# Computed interface changes in a nanobody against a Fusobacterium hemolysin

The most distinctive residue of this site was a proline in an exposed loop of the target, rigid and greasy, with lysines and an aspartate close by. Beside the loop lay a strand surface of valine, leucine and tyrosine, edged by acidic and basic residues. The target was hemolysin from Fusobacterium, and the sequence may be one domain of it. The binder was a nanobody, a single antibody domain that contacts its target mainly through three loops, CDR1, CDR2 and CDR3.

No laboratory measurements entered this work; the structures and the effects on binding were all computed predictions.

Target sequence: MEELSRQFKAGEINENQLKEAARDIIKGYGKDIGIDFEVVYLDEETMPKDAKESTGSAYILDEKNRKVLVLIDVNKIKDTGDLFGTIAEEVSHGKDALEV

Starting binder sequence: EVQLAESGGGLVEPGGSLRLSCAASGRTSNIIVIGWGRQAPGKQRELVATIFGDGTLDYVDSVKGRFTISRDNAKNTVYLQMNSLKPEDTAVYYCNAAYFSRGGEMRQSWGQGTQVTVSS

Here is the predicted structure of the unmutated complex.
């Protein structure tokens, strides 16, 4: 993940490439730990007004099948140099929700 | 908040096709995820096809290449085109949506279900 952050800051990959790579990493880690992560990127157009304070969180879609929705605010990815830290926090939240 | 109504189920021979429809109503602008799950007798319910708010599609492996999910935003309707149906596809199919409630919490809605039976 630090390599992805470096590549984005250096202009070697664009925002769409960063989003696809991060999704792949999250889903790959999920397979390693038995969690089916589903990643949704929220921007100003897709972000519900009511969700302002809780955006960027993880939610259980199907506890029995261990499916977890991960919501990522696109601006956090674009505005921060710490893409790895952002992704790690959201994935950790999803894992904790399943472990009760 | 969000209401879902399924239609299009029925009895079909192996190899046949069906198209399921799901009409969403209520606070539909808050939907983050919408799709289809199914529950066969004696089995756990599983999500089979999903559309995410960013347009991303996801399918379980057992239906890839045979099922296609699509959306008509003007009608607030989601479709599941099921081709090359097999007896193991027999189940009650449910429309599912995950959305932000008025209080900002993520909630899920499920429809009443529509029976799909694949049998000779």
């Amino acid at each position: 993940m630090e390599e992805l952050s470096r590549q984005f800051k250096a202009g070697e990959i664009n925002e769409n490439q960063l989003k696809e790579a991060a999704r792949d990493i999250i889903k790959g880690y999920g397979k390693d730990i038995g969690i089916d992560f589903e990643v949704v990127y929220l921007d100003e157009e897709t972000m519900p007004k009511d969700a302002k304070e809780s955006t960027g969180s993880a939610y259980i879609l199907d506890e029995k099948n261990r499916k977890v929705l991960v919501l990522i605010d696109v601006n956090k990815i674009k505005d921060t140099g710490d893409l790895f830290g952002t992704i790690a926090e959201e994935v950790s939240h999803g894992k904790d929700a399943l472990e009760v | 908040e969000v209401q879902l109504a399924e239609s299009g189920g029925g009895l079909v021979e192996p190899g046949g096709s069906l198209r399921l429809s799901c009409a969403a109503s209520g606070r539909t602008s808050n939907i983050i995820v919408i799709g289809w799950g199914r529950q066969a007798p004696g089995k756990q319910r599983e999500l089979v096809a999903t559309i995410f708010g960013d347009g991303t599609l996801d399918y379980v492996d057992s239906v890839k290449g045979r099922f296609t999910i699509s959306r008509d935003n003007a009608k607030n309707t989601v479709y599941l085109q099921m081709n090359s149906l097999k007896p193991e596809d027999t189940a009650v199919y449910y429309c599912n949506a995950a959305y932000f409630s008025r209080g900002g919490e993520m909630r899920q809605s499920w429809g009443q279900g529509t029976q799909v039976t694949v049998s000779s």

Numbering is sequential along each chain. In the starting model, binder Phe100 (CDR3) lay against target Pro48, Ala51 and Leu71. Binder Phe52 (CDR2) covered target Glu38, Val40 and Leu69, while binder Arg27 (CDR1) formed a salt bridge with target Asp50. Each mutant below was compared with the parent sequence, meaning the best design up to that point.

## Arg102 to Lys and Gly104 to Asp

Think of Arg102 to Lys with Gly104 to Asp, both in CDR3, as a predicted neutral edit for binding. In the parent sequence, both residues only grazed target Asp50. Lys102 had no lasting contact with the target, and Asp104 made only a slight one with Pro48. Neither side chain was well engaged before or after, which probably explains the small effect. The parent sequence was kept.

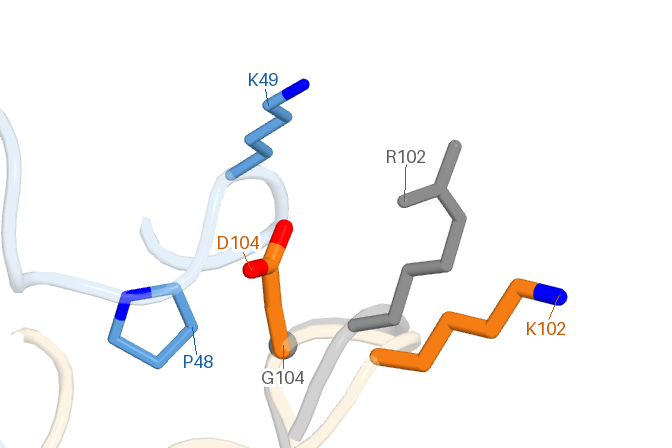
Close-up of Gly104 to Asp and Arg102 to Lys near target Pro48 and Lys49, with the old binder laid onto the new pose; old side chains are gray, new ones orange and target residues blue. Throughout, dashed lines are the polar contacts of just the one model drawn; some don't hold up in repeat predictions, and the text doesn't count them.

## Tyr99 to His and Phe100 to Tyr

Honestly, the mutant with Tyr99 to His and Phe100 to Tyr, both in CDR3, looked like an improvement in predicted binding. Residue 99 had no lasting contact with the target in either form. Tyr100 stayed against Pro48 and Ala51, gave up Leu71 and gained Asp50. Elsewhere, binder Asp54 now met Val40, and binder Gln108 met Tyr59. The contacts did not show which change mattered, so neither could be credited alone. Both were carried into the new parent sequence.

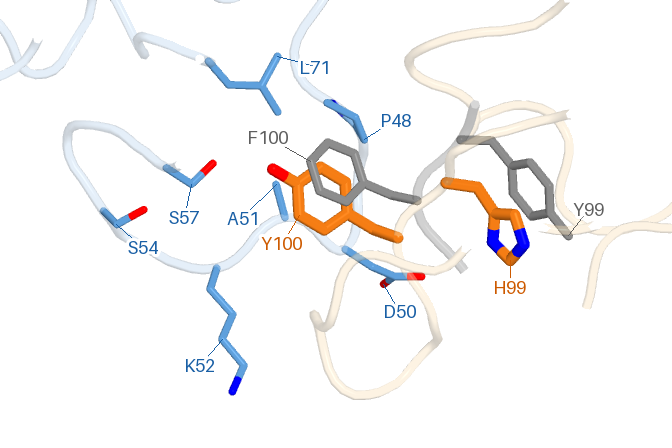
Close-up of Phe100 to Tyr and Tyr99 to His, with target residues including Pro48, Asp50, Ala51 and Leu71.

## Tyr100 to Val and Met106 to Leu

Tried Tyr100 to Val with Met106 to Leu, both in CDR3; binding to the target held about steady, per the model. Val100 kept Pro48 but lost Asp50 and Ala51. Leu106 kept Met106's contact with Tyr59 and added Pro48. In CDR1, Arg27 lost its salt bridge with Asp50, and Asn30 lost both its contact with Pro48 and its hydrogen bond to the backbone of Asp50. A new backbone-to-backbone hydrogen bond joined binder Gly104 to target Lys49. These losses looked larger than the gains, so the contacts did not fully explain the level result. The parent sequence stayed in place.

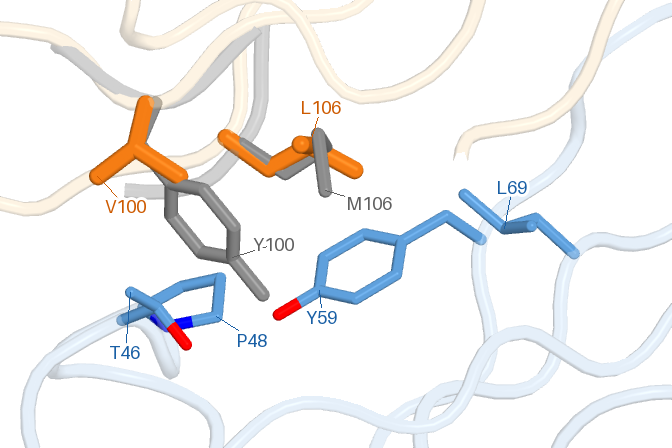
Close-up of Tyr100 to Val and Met106 to Leu, with the old binder laid onto the new pose and target Thr46, Pro48, Tyr59 and Leu69 drawn.

## Tyr100 to Val and Gly103 to Trp

Checked Tyr100 to Val in silico again, now with Gly103 to Trp, also in CDR3; the predicted result looked like a wash. Val100 again kept only Pro48, and the same Arg27 and Asn30 contacts disappeared. Gly103 had brushed Lys52, and Trp103 merely brushed Lys49. Binder Met106 gained Pro48, and the Gly104 backbone bond to Lys49 appeared once more. Trp103 added bulk but little contact, which may be why it brought no predicted benefit. Neither change was kept.

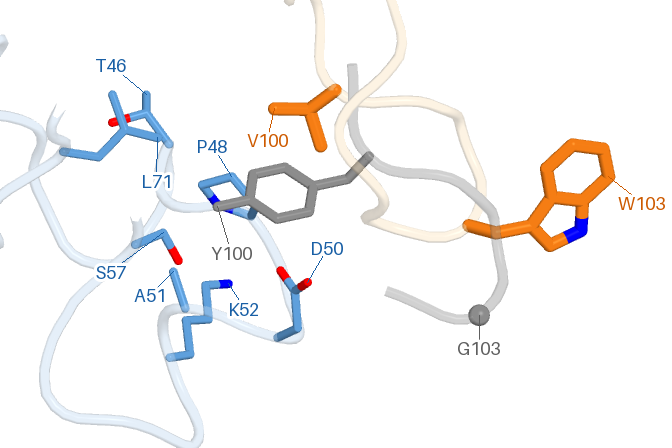
Close-up of Tyr100 to Val and Gly103 to Trp, with target residues including Pro48, Asp50, Ala51 and Lys52.

## Gly103 to Gln and Gln108 to Lys

Think of Gly103 to Gln with Gln108 to Lys, both in CDR3, as a large predicted downgrade to binding. In the parent sequence, Gly103 hardly met the target. Gln108 lay against Tyr59, and its side chain formed a hydrogen bond to the backbone of Leu61. The mutant's placement on the target was too uncertain for its new contacts to be read. Lysine's positive charge may have suited the spot beside Tyr59 and Leu61 poorly, although the pairing left this unproven. The parent sequence was retained.

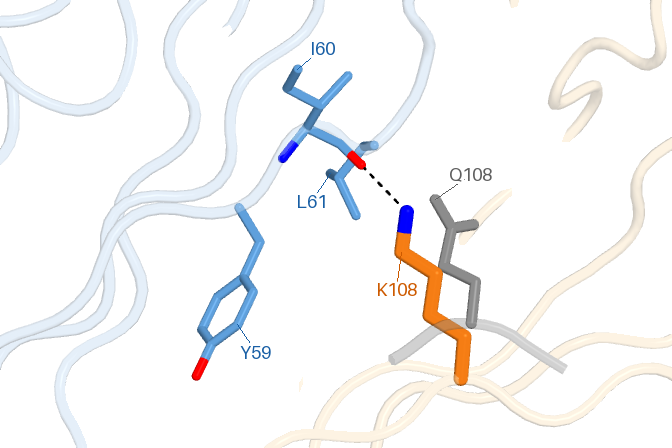
Close-up of Gln108 to Lys, with target Tyr59, Ile60 and Leu61.

## Thr56 to Arg and Asp58 to Ser

Honestly, the mutant with Thr56 to Arg and Asp58 to Ser, both in CDR2, looked like an improvement in predicted binding. Thr56 had made only light contact with Arg23 and Glu38. Arg56 lay along Arg23 despite their matching charges. Asp58 had formed a salt bridge with Lys67 but sat near the acidic Asp36 and Glu38; Ser58 replaced that bridge with a hydrogen bond to Lys67. Some greasy contacts were lost elsewhere, including binder Phe52 with Leu61, while Met106 gained Leu71. Removing a negative charge from an acidic patch may have helped, but the two changes were not separated. Both entered the parent sequence.

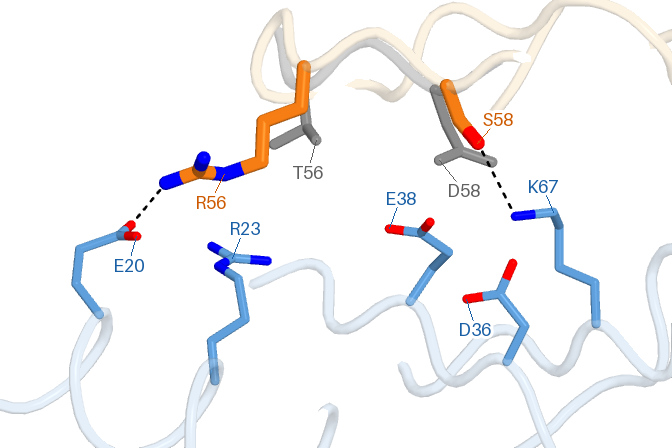
Close-up of Thr56 to Arg and Asp58 to Ser, with target Glu20, Arg23, Asp36, Glu38 and Lys67.

## Gly53 to Ile and Ser101 to Asn

Tried Gly53 to Ile in CDR2 with Ser101 to Asn in CDR3; binding to the target rose, per the model. Gly53 had no lasting contact, whereas Ile53 settled against Thr46. Residue 101 stayed at the fringe near Asp50 in both forms. Binder Ser58 gained a hydrogen bond to Glu38, and Met106 lost Leu71. Ile53 supplied a greasy side chain where glycine had none, a likely but unisolated source of the gain. Both changes were carried forward.

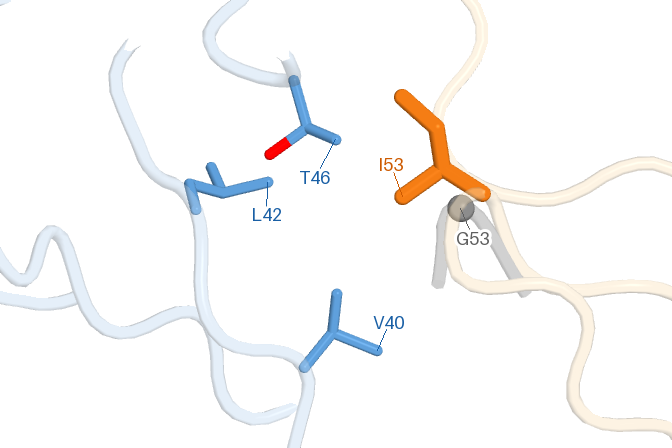
Close-up of Gly53 to Ile, with target Val40, Leu42 and Thr46.

## Ile34 to Leu and Phe52 to Thr

Checked Ile34 to Leu in CDR1 with Phe52 to Thr in CDR2 in silico; the predicted result looked like a wash. Residue 34 did not meet the target in either form. Thr52 kept Glu38 and Val40 but lost Leu69. Elsewhere, binder Ile32 gained Val40 and Gln108 gained Leu61. Against that, binder Glu46 lost its salt bridge with Lys64, Ser58 lost its hydrogen bond to Glu38, and Gln108's side chain lost its bond to the backbone of Ile60. The contacts did not explain why such losses cost so little. The parent sequence, with Phe52, remained.

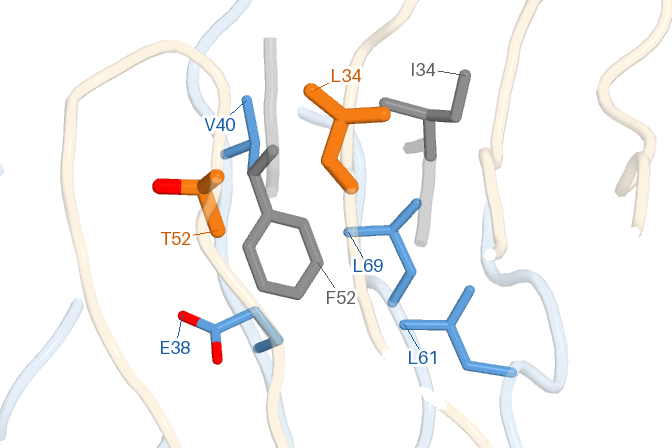
Close-up of Phe52 to Thr and Ile34 to Leu, with target Glu38, Val40, Leu61 and Leu69.

## Phe52 to Tyr and Asp54 to Val

Think of Phe52 to Tyr with Asp54 to Val, both in CDR2, as a predicted upgrade to binding. Tyr52 kept Phe52's contacts with Glu38, Val40 and Leu69 and added Leu61. Asp54 gave up a salt bridge with Arg23, and Val54 lay against Val40 instead. Binder Arg56 gained a salt bridge with Glu38, and Ile32 reached Leu42, while Val33 lost Leu69 and Ser58 lost its bond to Glu38. Val54 may have suited the greasy Val40 better than a charged residue, though Tyr52 could equally have contributed. Both became part of the parent sequence.

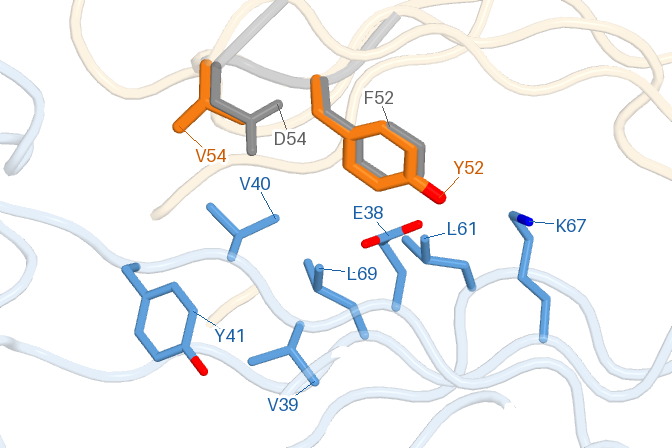
Close-up of Phe52 to Tyr and Asp54 to Val, with target residues including Glu38, Val40, Leu61, Lys67 and Leu69.

## Ile53 to Ser and Met106 to Leu

Honestly, the mutant with Ile53 to Ser in CDR2 and Met106 to Leu in CDR3 looked like a step backward in predicted binding. Ser53 lost Ile53's contact with Thr46 and made only a faint one with Leu42. Leu106 kept Tyr59, as Met106 had. Binder Ile32 exchanged Leu42 for Leu71, and Tyr52 gained a hydrogen bond to Lys67. The small, polar serine probably replaced isoleucine poorly, although Leu106 could not be ruled out as a contributor. The parent sequence was unchanged.

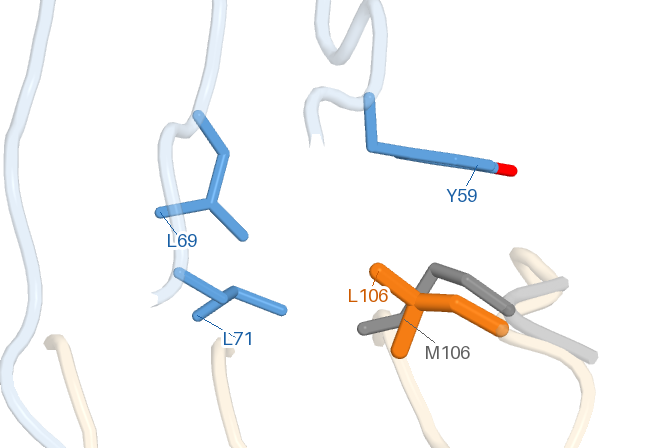
Close-up of Met106 to Leu, with target Tyr59, Leu69 and Leu71.

## Tyr52 to Phe and Tyr100 to Asn

Tried Tyr52 to Phe in CDR2 with Tyr100 to Asn in CDR3; binding to the target dropped sharply, per the model. Phe52 kept all of Tyr52's contacts and added Lys67. Asn100 kept Pro48 and formed a side-chain hydrogen bond to the backbone of Thr46, but lost Asp50 and Ala51. The Arg27 and Asn30 contacts with the loop vanished, just as they had with Val100, whose mutants held level. Those losses therefore did not explain the size of the drop, and the pairing hid which change was responsible. Neither was adopted.

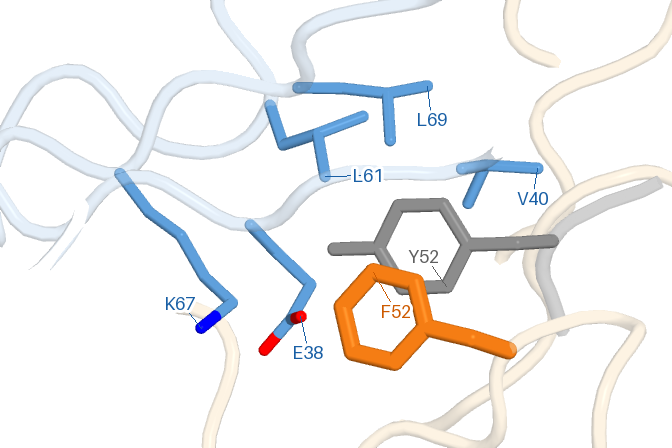
Close-up of Tyr52 to Phe, with target Glu38, Val40, Leu61, Lys67 and Leu69.

## Ile53 to Arg and Tyr100 to Arg

Checked Ile53 to Arg in CDR2 with Tyr100 to Arg in CDR3 in silico; it looked like a large predicted downgrade. Arg53 still met Thr46. Arg100 left Pro48, Asp50 and Ala51 and lay against Leu42 instead. The CDR1 contacts from Arg27 and Asn30 to the loop were lost again, while Ile32 and Val33 gained greasy contacts on the strands. A charged arginine against Leu42 is a poor chemical match, which may account for part of the drop. The parent sequence kept Ile53 and Tyr100.

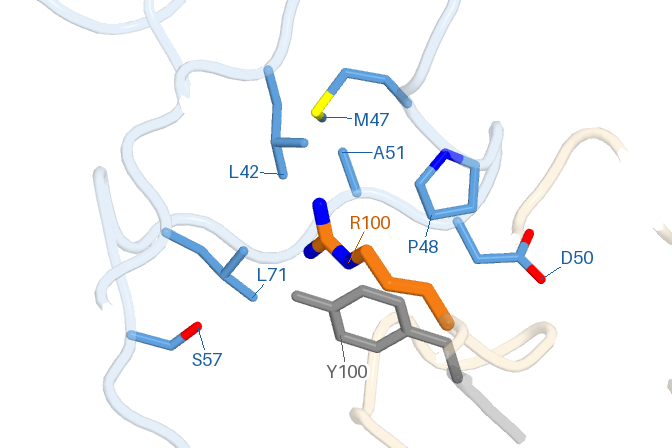
Close-up of Tyr100 to Arg, with target residues including Leu42, Pro48, Asp50, Ala51 and Leu71.

## Tyr100 to Phe and Asn101 to Glu

Think of Tyr100 to Phe with Asn101 to Glu, both in CDR3, as a predicted neutral edit for binding. Phe100 kept Pro48, Asp50 and Ala51 and also reached Leu71. Glu101, like Asn101, only skimmed Asp50. Binder Val33 gained Leu61, but Gln108 lost its contact with Tyr59 and its backbone's hydrogen bond to that residue. Keeping an aromatic ring at position 100 probably preserved most of what mattered there. The parent sequence was not altered.

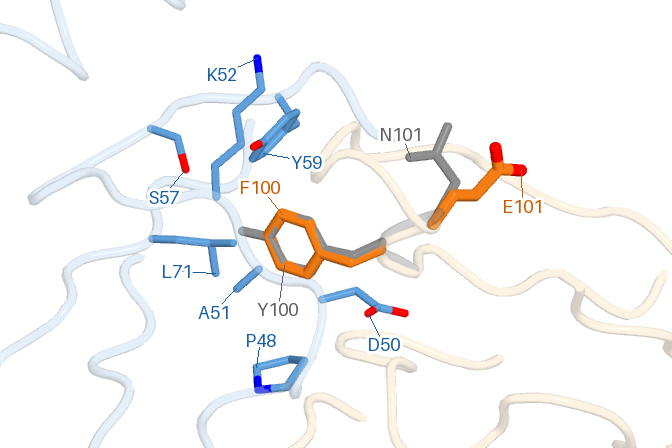
Close-up of Tyr100 to Phe and Asn101 to Glu, with target residues including Pro48, Asp50, Ala51, Tyr59 and Leu71.

## Ile32 to Phe and Thr50 to Val

Honestly, the mutant with Ile32 to Phe in CDR1 and Thr50 to Val in CDR2 looked like an improvement in predicted binding. Ile32 had met Leu42 and Pro48; Phe32 moved to Tyr59, Leu69 and Leu71. Thr50 had only a light contact with Lys67, and Val50 had none that lasted. Elsewhere, Asn30's side chain gained a hydrogen bond to the backbone of Lys49, Val33 gained Leu61, and Met106 gained Ser57. The larger aromatic Phe32 probably suited this greasy surface, although Val50 came with it. Both changes joined the parent sequence.

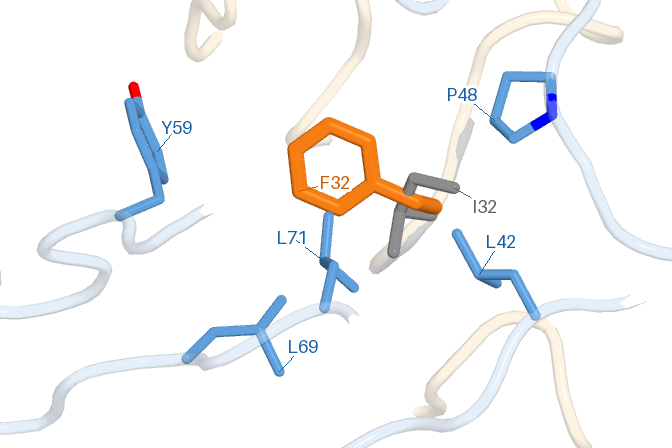
Close-up of Ile32 to Phe, with target Leu42, Pro48, Tyr59, Leu69 and Leu71.

## Arg56 to Lys and Gly104 to Tyr

Tried Arg56 to Lys in CDR2 with Gly104 to Tyr in CDR3; binding to the target dropped sharply, per the model. Arg56 had formed salt bridges with Glu20 and Glu38, lain along Arg23, and made a side-chain hydrogen bond to the backbone of Val39. Lys56 kept only the bridge to Glu20 and stayed near the like-charged Arg23. Tyr104 gained a firmer contact with Asp50, but Asn30 lost its hydrogen bonds to the backbones of Lys49 and Asp50, and Phe32 lost Leu69. Lysine may have been too limited a substitute for arginine, though Tyr104 could also have done harm. The parent sequence was kept.

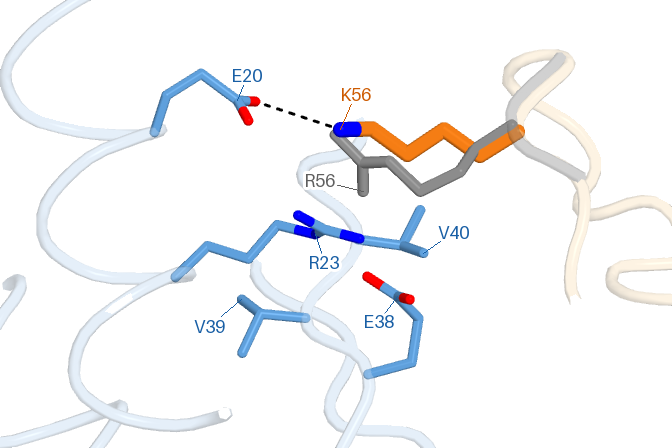
Close-up of Arg56 to Lys, with target Glu20, Arg23, Glu38, Val39 and Val40.

## Tyr52 to Trp and Gln108 to Phe

Checked Tyr52 to Trp in CDR2 with Gln108 to Phe in CDR3 in silico; it looked like a large predicted downgrade. Tyr52 had covered Glu38, Val40, Leu61 and Leu69 and formed a hydrogen bond to Lys67. Gln108 had met Tyr59, with a hydrogen bond from its backbone to that residue and one from its side chain to the backbone of Leu61. The mutant could not be placed reliably, so its contacts were unreadable. Phe108 cannot make a side-chain hydrogen bond, a plausible part of the loss, but Trp52 may have contributed. Neither change was accepted.

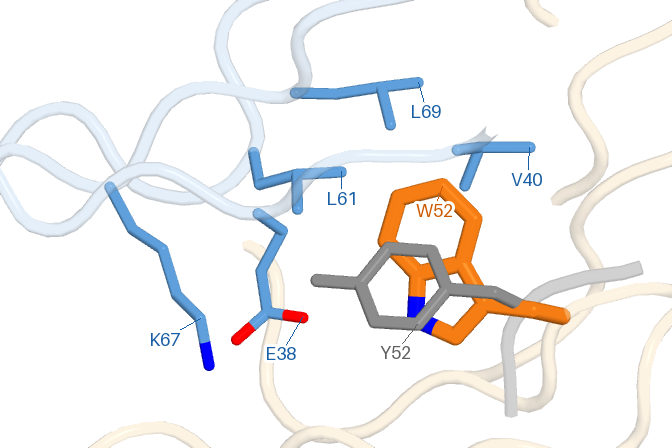
Close-up of Tyr52 to Trp, with target Glu38, Val40, Leu61, Lys67 and Leu69.

## The best design overall

The best design was therefore the parent sequence that carried Phe32 and Val50. Its predicted binding was far better than that of the starting design, and its interface was modelled with confidence.

Best binder sequence: EVQLAESGGGLVEPGGSLRLSCAASGRTSNIFVIGWGRQAPGKQRELVAVIYIVGRLSYVDSVKGRFTISRDNAKNTVYLQMNSLKPEDTAVYYCNAAHYNRGGEMRQSWGQGTQVTVSS

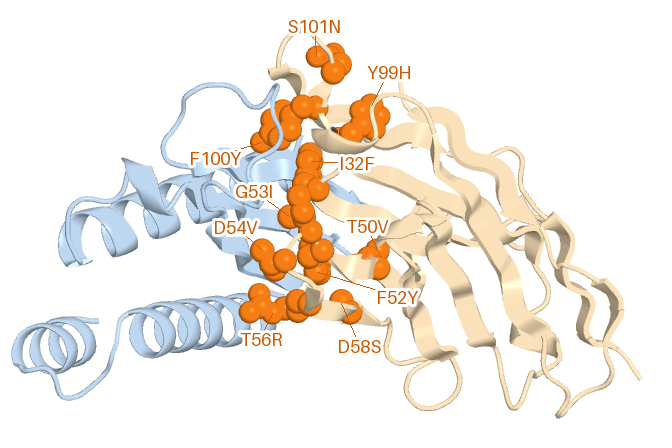
The whole final complex, with the target in pale blue, the binder in pale orange and the side chains that differ from the start as orange spheres.

## What this target wants from a binder

The predictions favored greasy or aromatic side chains over the strand surface and the proline loop. At binder position 100, Tyr and Phe performed alike beside Pro48, and Val was tolerated, while Asn and Arg appeared only in mutants that fell sharply. Phe32 suited Tyr59, Leu69 and Leu71. Ile53 was favored beside Thr46 over Gly, Ser or Arg, and Val54 suited Val40. Tyr52 was the favored choice in the center, but no change there was tested alone.

Charge and hydrogen bonding mattered at the edges. Arg56 answered Glu20 and Glu38 better than Lys appeared to, and Ser58 bonded to Lys67 without adding a negative charge near the acids. Gln108 was best left alone, since its replacements by Lys and Phe both came in mutants with large predicted losses. Arg27 and Asn30 held the loop around Asp50 but were never changed themselves.

The predictions advised against charged residues on the greasy surface. They gave little reason to expect gains from positions 101 to 104, which mostly sat at the fringe. Most changes came in pairs, so these preferences are best treated as leads for single-change tests.